# Shaping a minibinder against a Thermococcus DUF4325 domain-containing protein

A phenylalanine sits in a loop of the target, offering an aromatic ring right beside a charged glutamate. The target is a DUF4325 domain-containing protein from Thermococcus, possibly a single domain of it, and the binder is a helical miniprotein of 80 residues. Every structure and binding outcome here is a computed prediction, with no laboratory measurement behind it.

Target sequence: MCERIDLGKEIAPVLSSRDLVKELAERIGSKKVILDFKNVEFISHSFAHELLMYKSRNQNVELVNMNPSVAKMLEVVEKHLKGEKKHPEIKITRKSILSIIT

Starting binder: GLPEFEITENMDIEDLIRYLASQFDLSKENKDAIAAVARKKGDRRGNFRAMVKAMIQAGDDQDKMQDILYSFILLLIEMN

Structure prediction before any mutation:
């Protein structure tokens, strides 16, 4: 028997935390599961990275029903993890409190 | 004194860009990319609204906010 987890309804339609993967891993344990992205609208890079690391260590997990943007994020992160692709340069830094004081 | 600043799902895109620029150093290219998506119909507009929902959930967590913004820009680049 294979448990199906509707991530969007059971957790959230936007998944942006590494901690969510750790909570999923505890829930899944050694069971064979399907992670259903049908109701997931967006995932962050950090969530995708952590999930794919988890999946690489746990052959009991399958991902289904990703929308195009979720699927693209997973693809990009997976290729990066395999050393097949480098992420483009994206510079986003927090503003320094010192630059505000002047 | 300080301006009230809250991200809402229906926020005007220019106000959102102004907010993000107040918190992060954004290149002109990044600002233009975000603005361009807000004008698109269908799935790309949906991706923008999903990003906004994620930012609302992140609240004051600037690490999560940065990760969400990075993720969105990465998607914009990779889906072209």
């Amino acid at each position: 028997m294979c448990e199906r987890i509707d991530l969007g309804k059971e957790i959230a339609p936007v998944l942006s935390s590494r901690d969510l993967v750790k909570e999923l891993a505890e829930r899944i344990g050694s069971k064979k599961v399907i992670l259903d992205f049908k109701n997931v609208e967006f995932i962050s890079h950090s969530f995708a990275h952590e999930l794919l690391m988890y999946k690489s260590r746990n052959q009991n997990v399958e991902l289904v029903n990703m929308n195009p943007s979720v699927a693209k994020m997973l693809e990009v992160v997976e290729k990066h993890l395999k050393g097949e692709k480098k992420h483009p340069e994206i510079k986003i830094t927090r503003k320094s409190i010192l630059s505000i004081i002047t | 004194g300080l301006p009230e600043f809250e991200i809402t799902e229906n926020m005007d895109i220019e106000d959102l860009i102004r907010y993000l620029a107040s918190q992060f150093d954004l290149s002109k290219e990044n600002k233009d990319a975000i603005a361009a998506v807000a004008r698109k119909k269908g799935d790309r507009r949906g991706n923008f609204r999903a990003m906004v929902k994620a930012m609302i959930q992140a609240g004051d967590d600037q690490d999560k906010m940065q990760d969400i913004l990075y993720s969105f820009i990465l998607l914009l680049i990779e889906m072209n």

That phenylalanine is target F42, which meets binder helices 3 and 4. Helix 4 also runs past target S44 to S46, K72 to V76 and P88 to R94, while the loop after binder helix 1 lies along target I92 to K95. Substitutions are always in the binder, and each round is compared with the parent, the best design so far.

## Round 1: Q62E, D67E

Both positions are in helix 4. Binder Q62 rests against target R94, and binder D67 hydrogen-bonds to target S44 and S46.

The design ranks worse and is dropped. E62 forms a salt bridge with target R94, but E67 loses the bond to target S44, and binder L75 leaves target F42 and M73. The new charge pair may not repay those losses.

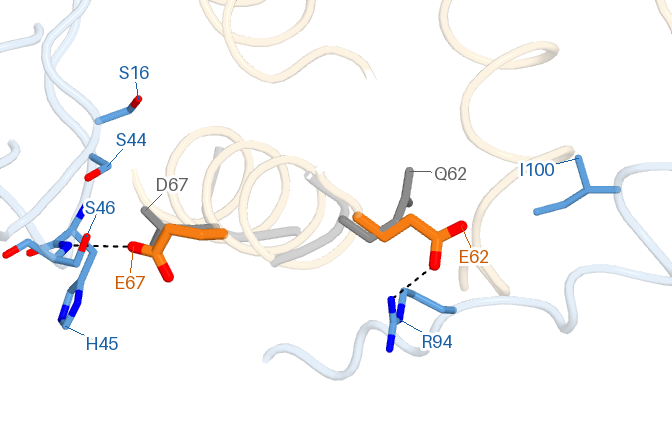
Q62E and D67E near target S44, H45, S46 and R94, with old side chains gray, new ones orange and target residues blue. Throughout, dashed lines are the polar contacts of just the one model drawn; the text goes by what most predictions agree on, which may be fewer bonds.

## Round 2: A50R, L75Y

Binder A50 in helix 3 touches target E41 and F42. Binder L75 in helix 4 nestles among target F42, S69, K72 and M73.

Computed binding goes down sharply, so the parent stays. R50 only grazes the target, Y75 keeps just target K72, and binder K53 loses its salt bridge to target E41. The larger side chains may fit poorly, though their effects cannot be separated.

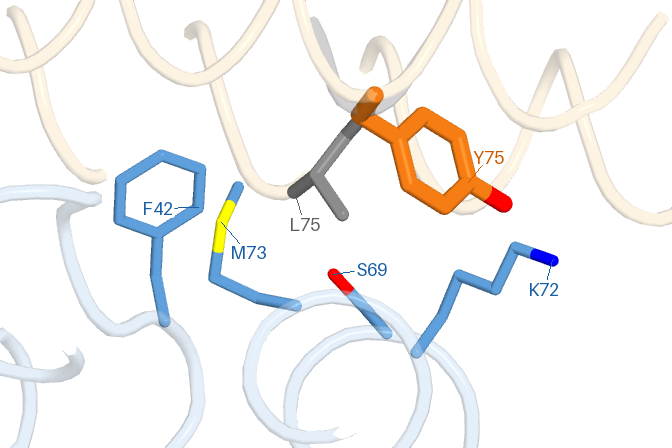
L75Y beside target F42, S69, K72 and M73.

## Round 3: L26I, N47Y

Binder loop residue L26 brushes target I92, while N47 in helix 3 hydrogen-bonds to target S69.

The modelled interface improves, and both substitutions carry forward. Y47 now packs against target S69, and I26 makes only glancing contact with target K91. The ring's broader surface is a plausible benefit, but neither change is tested alone.

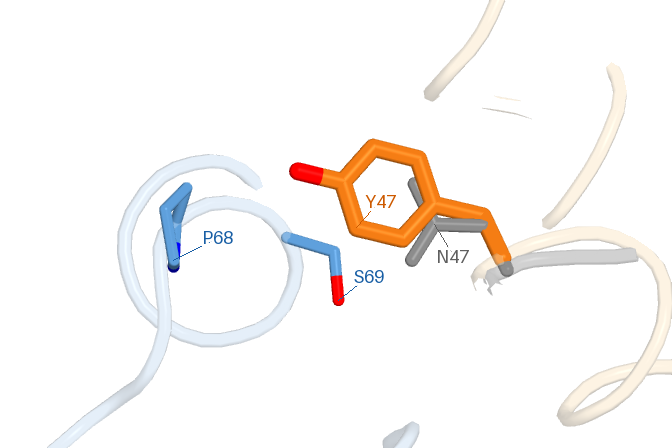
N47Y beside target P68 and S69.

## Round 4: D25E, Y47H, D67E, L75Y

Binder loop residue D25 pairs its backbone with target T93 and touches target K95. Binder Y47 covers target S69, D67 bonds to target S44 and S46, and L75 sits between target F42 and M73.

This variant is less likely to bind, by the model, and is set aside. E25 and E67 keep similar bonds, and H47 adds one to target S69. Y75, however, loses target F42 and M73, which suggests a cost in nonpolar packing.

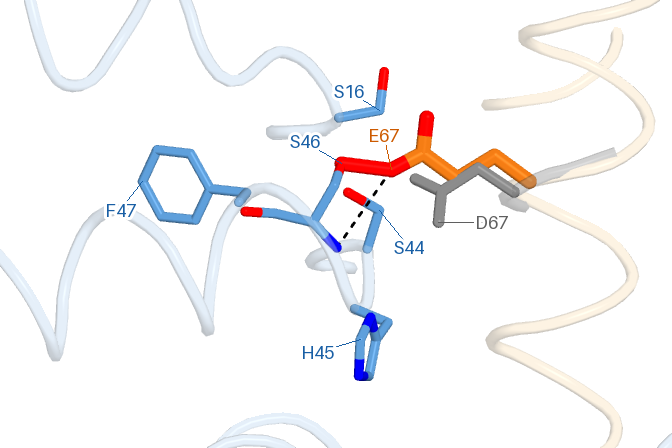
D67E near target S16, S44, H45 and S46.

## Round 5: A50F, Q62R, L74I, L75F

Binder A50 touches target E41, and Q62 touches target R94. In helix 4, L74 lies against target M73, V76, P88 and I90, and L75 against target F42, S69, K72 and M73.

The modelled interface deteriorates badly, and nothing is kept. F50 reaches target F42, but R62 puts positive charge beside target R94. I74 moves toward target H45 and H87, while F75 retains only target S69. Repulsion and disturbed packing could both contribute.

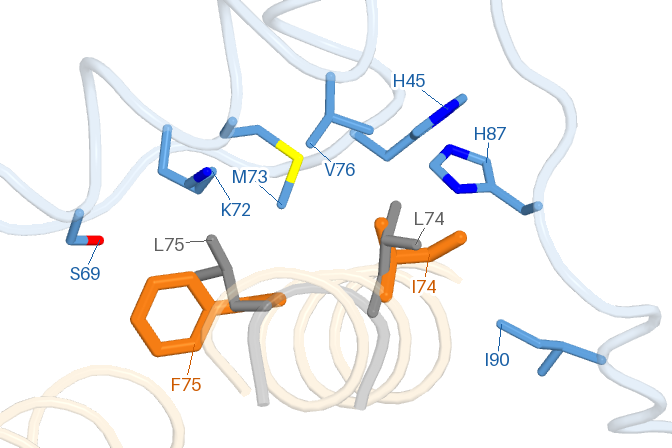
L74I and L75F among target H45, S69, M73, V76 and I90.

## Round 6: A21D, L69A

Binder A21 in helix 1 bonds through its backbone to target K95, and L69 in helix 4 leans on target I92.

The pair ranks far worse and is discarded. D21 preserves the backbone bond, whereas A69 hardly reaches target I92. Lost hydrophobic contact is a likely cost, though aspartate may also unsettle helix 1.

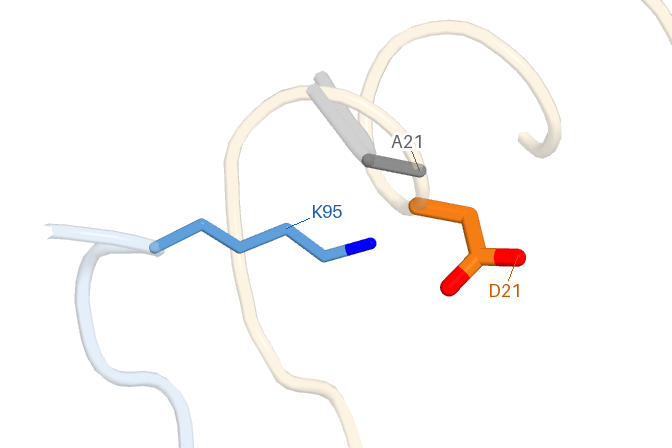
A21D beside target K95.

## Round 7: D67T, I68R, L75I

Along helix 4, D67 bonds to target S44 and S46, I68 touches target S16 and F42, and L75 spans target F42, S69, K72 and M73.

Computed binding falls steeply, leaving the parent in place. R68 bonds to target S16, but T67 loses the serine bonds and I75 holds only target M73. Threonine and isoleucine branch close to the backbone, which may suit this helix poorly.

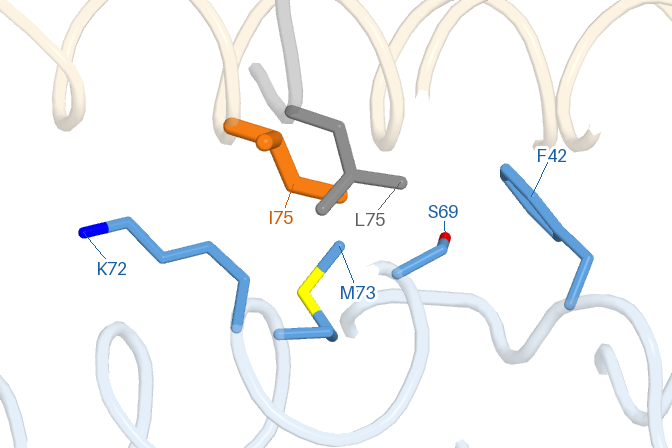
L75I near target F42, S69, K72 and M73.

## Round 8: F24E, Y47H, Y70W, M79S

Binder loop residue F24 lies across target I92, T93 and R94, and Y47 touches target S69. In helix 4, Y70 meets target H45 and I90, and M79 meets target P68, S69 and K72.

By the model, the result is far less likely to bind, and it is rejected. The binder shifts, E24 has no lasting contact, and the backbone bonds to target T93 and K95 disappear. W70 trades target H45 for H87, and S79 scarcely reaches the target. Replacing the ring at position 24 with a charge may help release the loop.

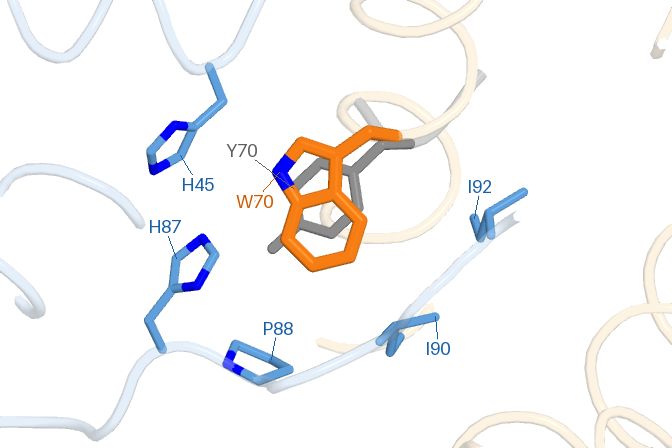
Y70W among target H45, H87, P88, I90 and I92.

## Round 9: Q66H, Y70E, E78W

In helix 4, Q66 bonds to the backbone of target I92, and Y70 covers target H45 and I90. Binder E78 touches target K72 and V76 and pairs with target K85.

The design ranks worse, so the parent stands. H66 keeps the backbone bond, and W78 spreads over target V76, H80, H87 and their neighbors. Yet the salt bridge is gone and E70 loses target H45, losses that the added surface apparently does not offset.

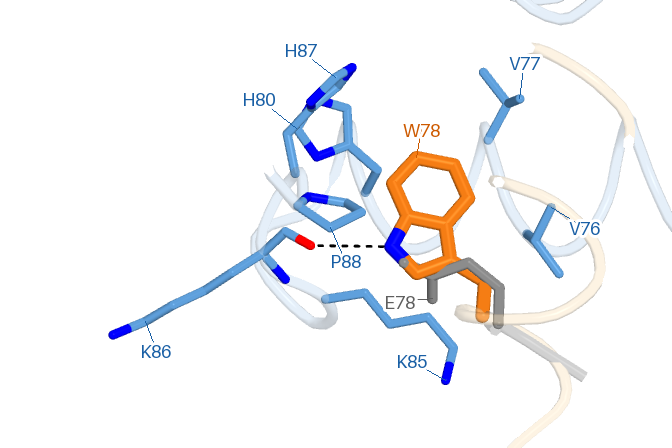
E78W near target V76, H80, K85 and H87, with the old binder laid onto the new pose.

## Round 10: Q57H, D67N, E78D, M79D

Binder Q57 in helix 3 skims target V14, and D67 bonds to target S44 and S46. Binder E78 pairs with target K85, and M79 rests on target P68, S69 and K72.

A large drop in computed binding follows, and the set is dropped. H57 packs against target V14, N67 still bonds to the serines, and D78 and D79 both form salt bridges with target K72. These may be poor compensation for the methionine's packing, especially as aspartate tends to weaken helices.

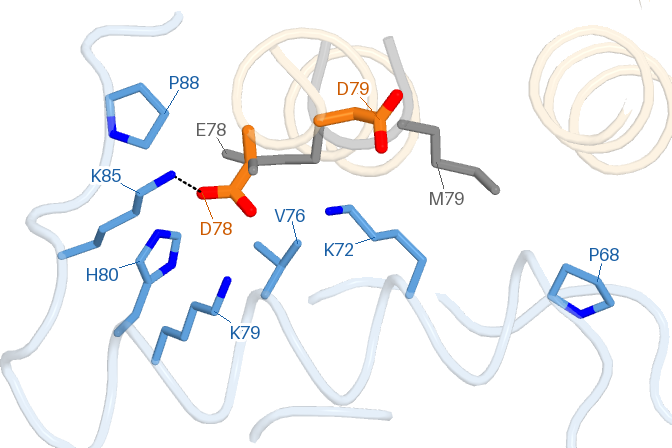
E78D and M79D near target P68, K72, V76 and K85.

## Round 11: E29D, A50R, Q57Y, D67E

Binder E29 in helix 2 has no stable target contact. Binder A50 touches target E41, Q57 skims target V14, and D67 bonds to target S44 and S46.

Computed binding goes up, and this becomes the parent. R50 forms a salt bridge with target E41, Y57 lies on target P13 and V14, and binder Y47 extends to target P68 and K72. E67 bonds only to target S46, and D29 stays uninvolved. The helix 3 contacts plausibly explain the gain. A50R and D67E both appeared in earlier losing designs, so the accompanying substitutions seem to matter.

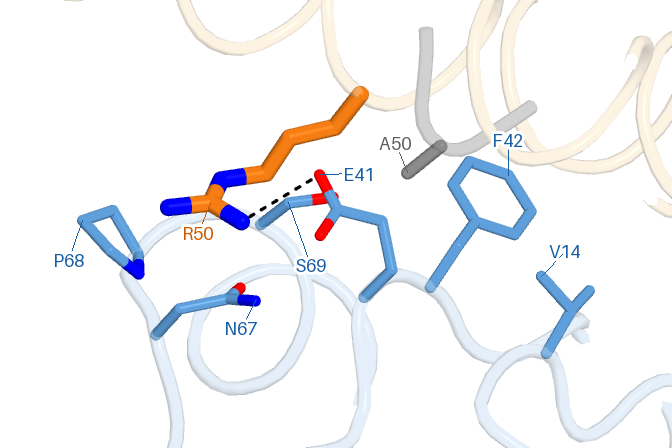
A50R near target E41, F42 and N67.

## Round 12: N10D, L75Y

Binder N10 sits in a loop with no persistent target contact, and L75 now touches target K72 and M73.

The modelled interface deteriorates, and the parent is retained. D10 remains uninvolved, Y75 loses target M73, and binder Y47 swaps target P68 and K72 for F42. Tyrosine probably fits less well than leucine, although an indirect effect of N10D remains possible.

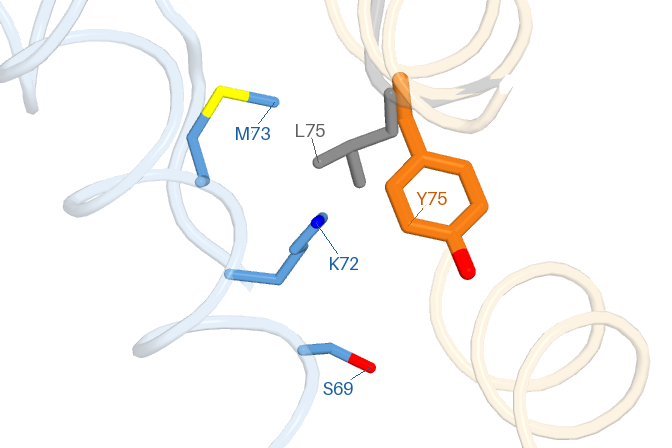
L75Y beside target S69, K72 and M73.

## Round 13: L16F, D25E, K53R

Binder L16 in helix 1 has no regular target partner. Binder D25 bonds to target T93, and K53 in helix 3 forms a salt bridge with target E41.

The design ranks better, and all three substitutions carry forward. F16 stays off the interface, E25 keeps the backbone pairing but loses the other bond to target T93, and R53 preserves the salt bridge. Binder M51 newly touches target F42, but these modest changes do not clearly explain the gain.

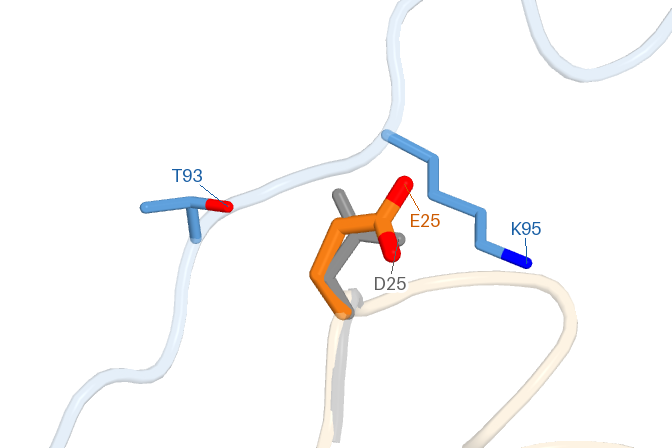
D25E beside target T93 and K95.

## Round 14: A38G, Q62E, E67D

Binder A38 in helix 2 makes no lasting target contact. Binder Q62 touches target R94 and bonds to it through the backbone, and E67 bonds to target S46.

The model makes this variant much less likely to bind, and it is discarded. D67 recovers target S44, but E62 nearly leaves target R94 and binder M51 loses target F42. G38 remains off the target, though glycine could destabilize its helix.

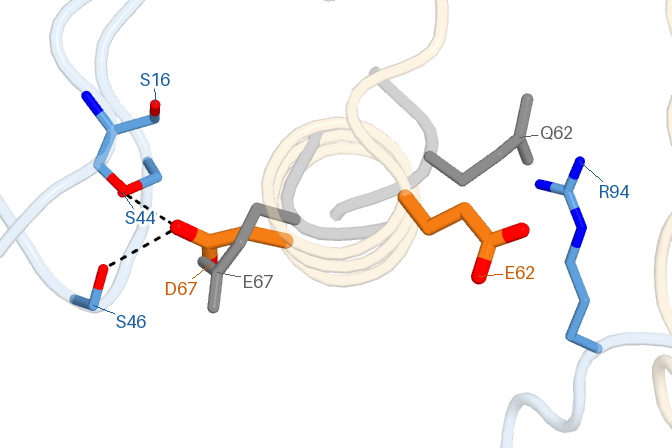
E67D and Q62E near target S44, S46 and R94.

## Round 15: F24E, Y57L, Y70D

Binder F24 covers target I92 and R94, Y57 covers target P13 and V14, and Y70 covers target H45, I90 and I92.

The modelled interface deteriorates severely, so the parent stays. L57 keeps the same partners, but E24 disengages and D70 holds only target I90. As in round 8, the binder shifts and loses its backbone bonds to target T93 and K95. Both rounds change positions 24 and 70, so either ring, or both, may anchor this arrangement.

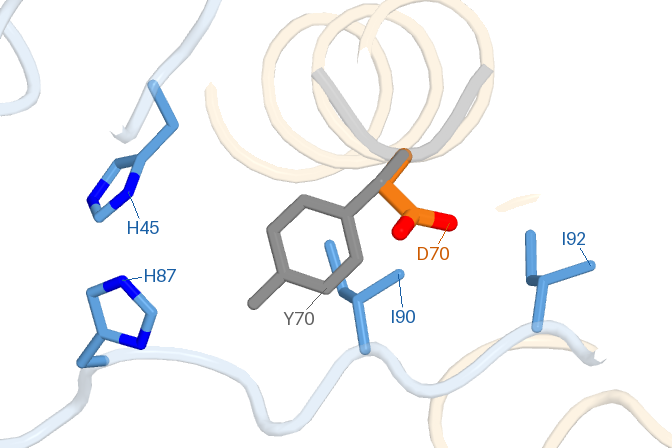
Y70D among target H45, H87, I90 and I92.

## Round 16: Q62P, K64A, Q66R

In helix 4, Q62 contacts target R94, K64 brushes target S16, and Q66 bonds to target R94 and the target I92 backbone.

Computed binding is essentially unchanged, and the parent remains. P62 still touches target R94, A64 stays marginal, and R66 keeps the backbone bond. Binder D63 loses its salt bridge to target R94, perhaps balanced by new packing such as binder L74 on target M73.

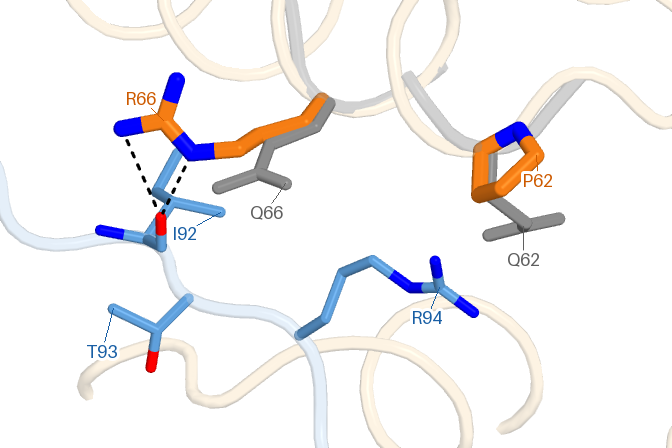
Q66R and Q62P beside target I92, T93 and R94.

## Round 17: F24Y, Q66F

Binder F24 rests against target I92 and R94, and binder Q66 hydrogen-bonds to those same residues.

The variant ranks about level with the parent and is not adopted. Y24 and F66 both pack against target I92 and R94, suggesting that nonpolar contact can stand in for the glutamine's bonds.

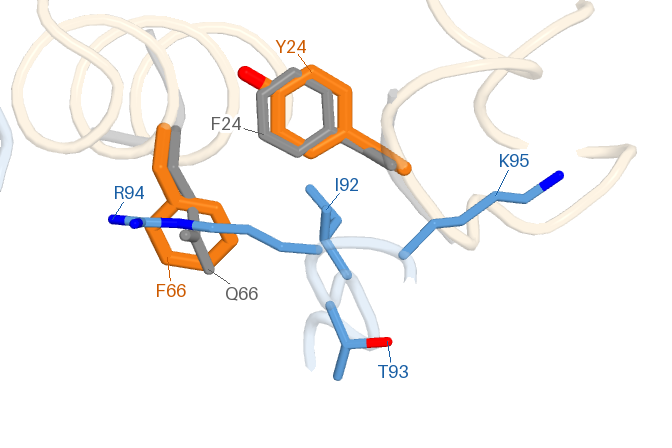
F24Y and Q66F along target I92, T93, R94 and K95.

## Round 18: A21E, Q62N, Y70E, E78D

The backbones of binder A21 and Q62 bond to target K95 and R94, respectively. Binder Y70 covers target H45, I90 and I92, and E78 bonds to target H80 and pairs with target K85.

Computed binding goes down a long way, and the parent holds. E21 keeps its backbone bond, N62 loses its own, and E70 gives up target H45. The shorter D78 pairs with target K72 instead, close to the like charge of target E75. Repulsion and the missing ring are both plausible costs.

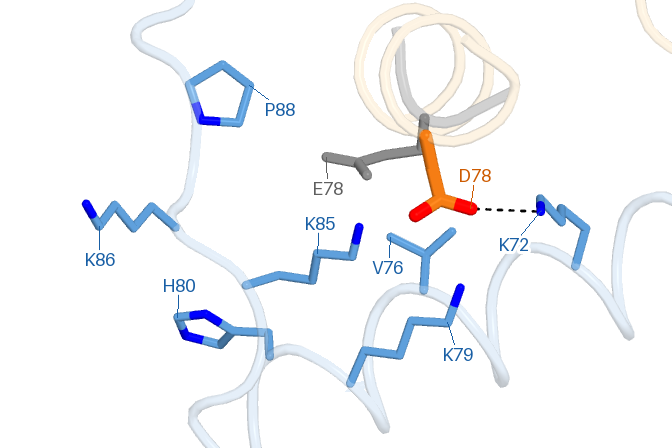
E78D near target K72, V76, H80 and K85.

## Round 19: F24Y, K64A

Binder F24 lies on target I92 and R94, while K64 only grazes target S16.

The modelled interface is about as good as before, and the parent is kept. Y24 and A64 reproduce the old contacts, suggesting that the loop tolerates an added hydroxyl and that the lysine contributes little.

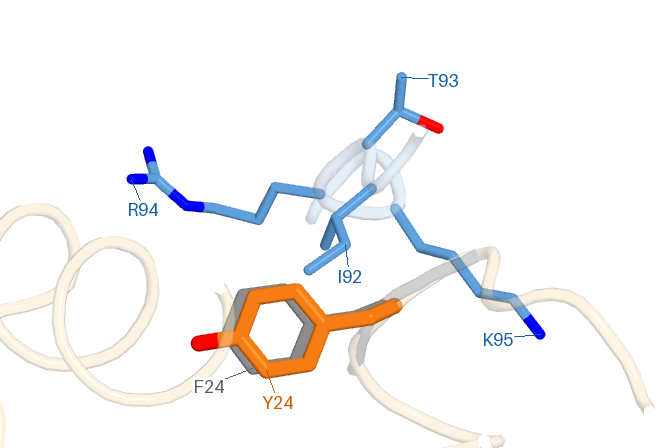
F24Y along target I92, T93, R94 and K95.

## The final design

The best design is the one from round 13, which ranks far better than the start and has a confidently predicted interface. It carries L16F, D25E, L26I, E29D, N47Y, A50R, K53R, Q57Y and D67E.

Final binder: GLPEFEITENMDIEDFIRYLASQFEISKDNKDAIAAVARKKGDRRGYFRRMVRAMIYAGDDQDKMQEILYSFILLLIEMN

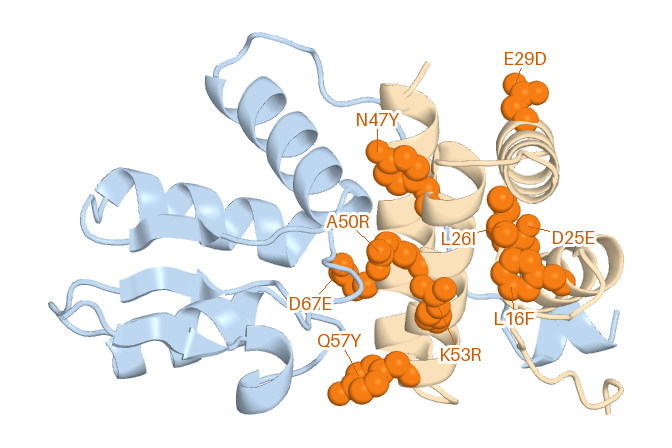
The whole final complex, with the target pale blue, the binder pale orange and side chains that differ from the start as orange spheres.

## What this target wants from a binder

The predictions favor a hydrophobic face on helix 4. Binder L69, Y70, I73, L74 and I77 together cover target P88, I90 and I92, while binder I68 meets target F42 and L75 meets target K72 and M73. Around that face, binder E67 bonds to target S46, and E78 reaches target H80 and K85. In the binder loop, phenylalanine or tyrosine at position 24 accompanies the backbone pairing with target T93 and K95.

On helix 3, the favored combination places arginines at 50 and 53 against target E41, with M51 and A54 on target F42. Tyrosine at 47 covers target P68, S69 and K72, and tyrosine at 57 covers target P13 and V14. Binder positions 64 and 66 appear more permissive.

The predictions disfavor designs with acids at binder positions 24 or 70, alanine at 69, aromatic rings or isoleucine at 75, aspartate or tryptophan at 78, or small polar residues at 79. Because every substitution is tested alongside others, these are patterns rather than isolated effects. Across them, a new salt bridge or a larger side chain seems most useful when the existing hydrophobic packing and backbone bonds largely survive.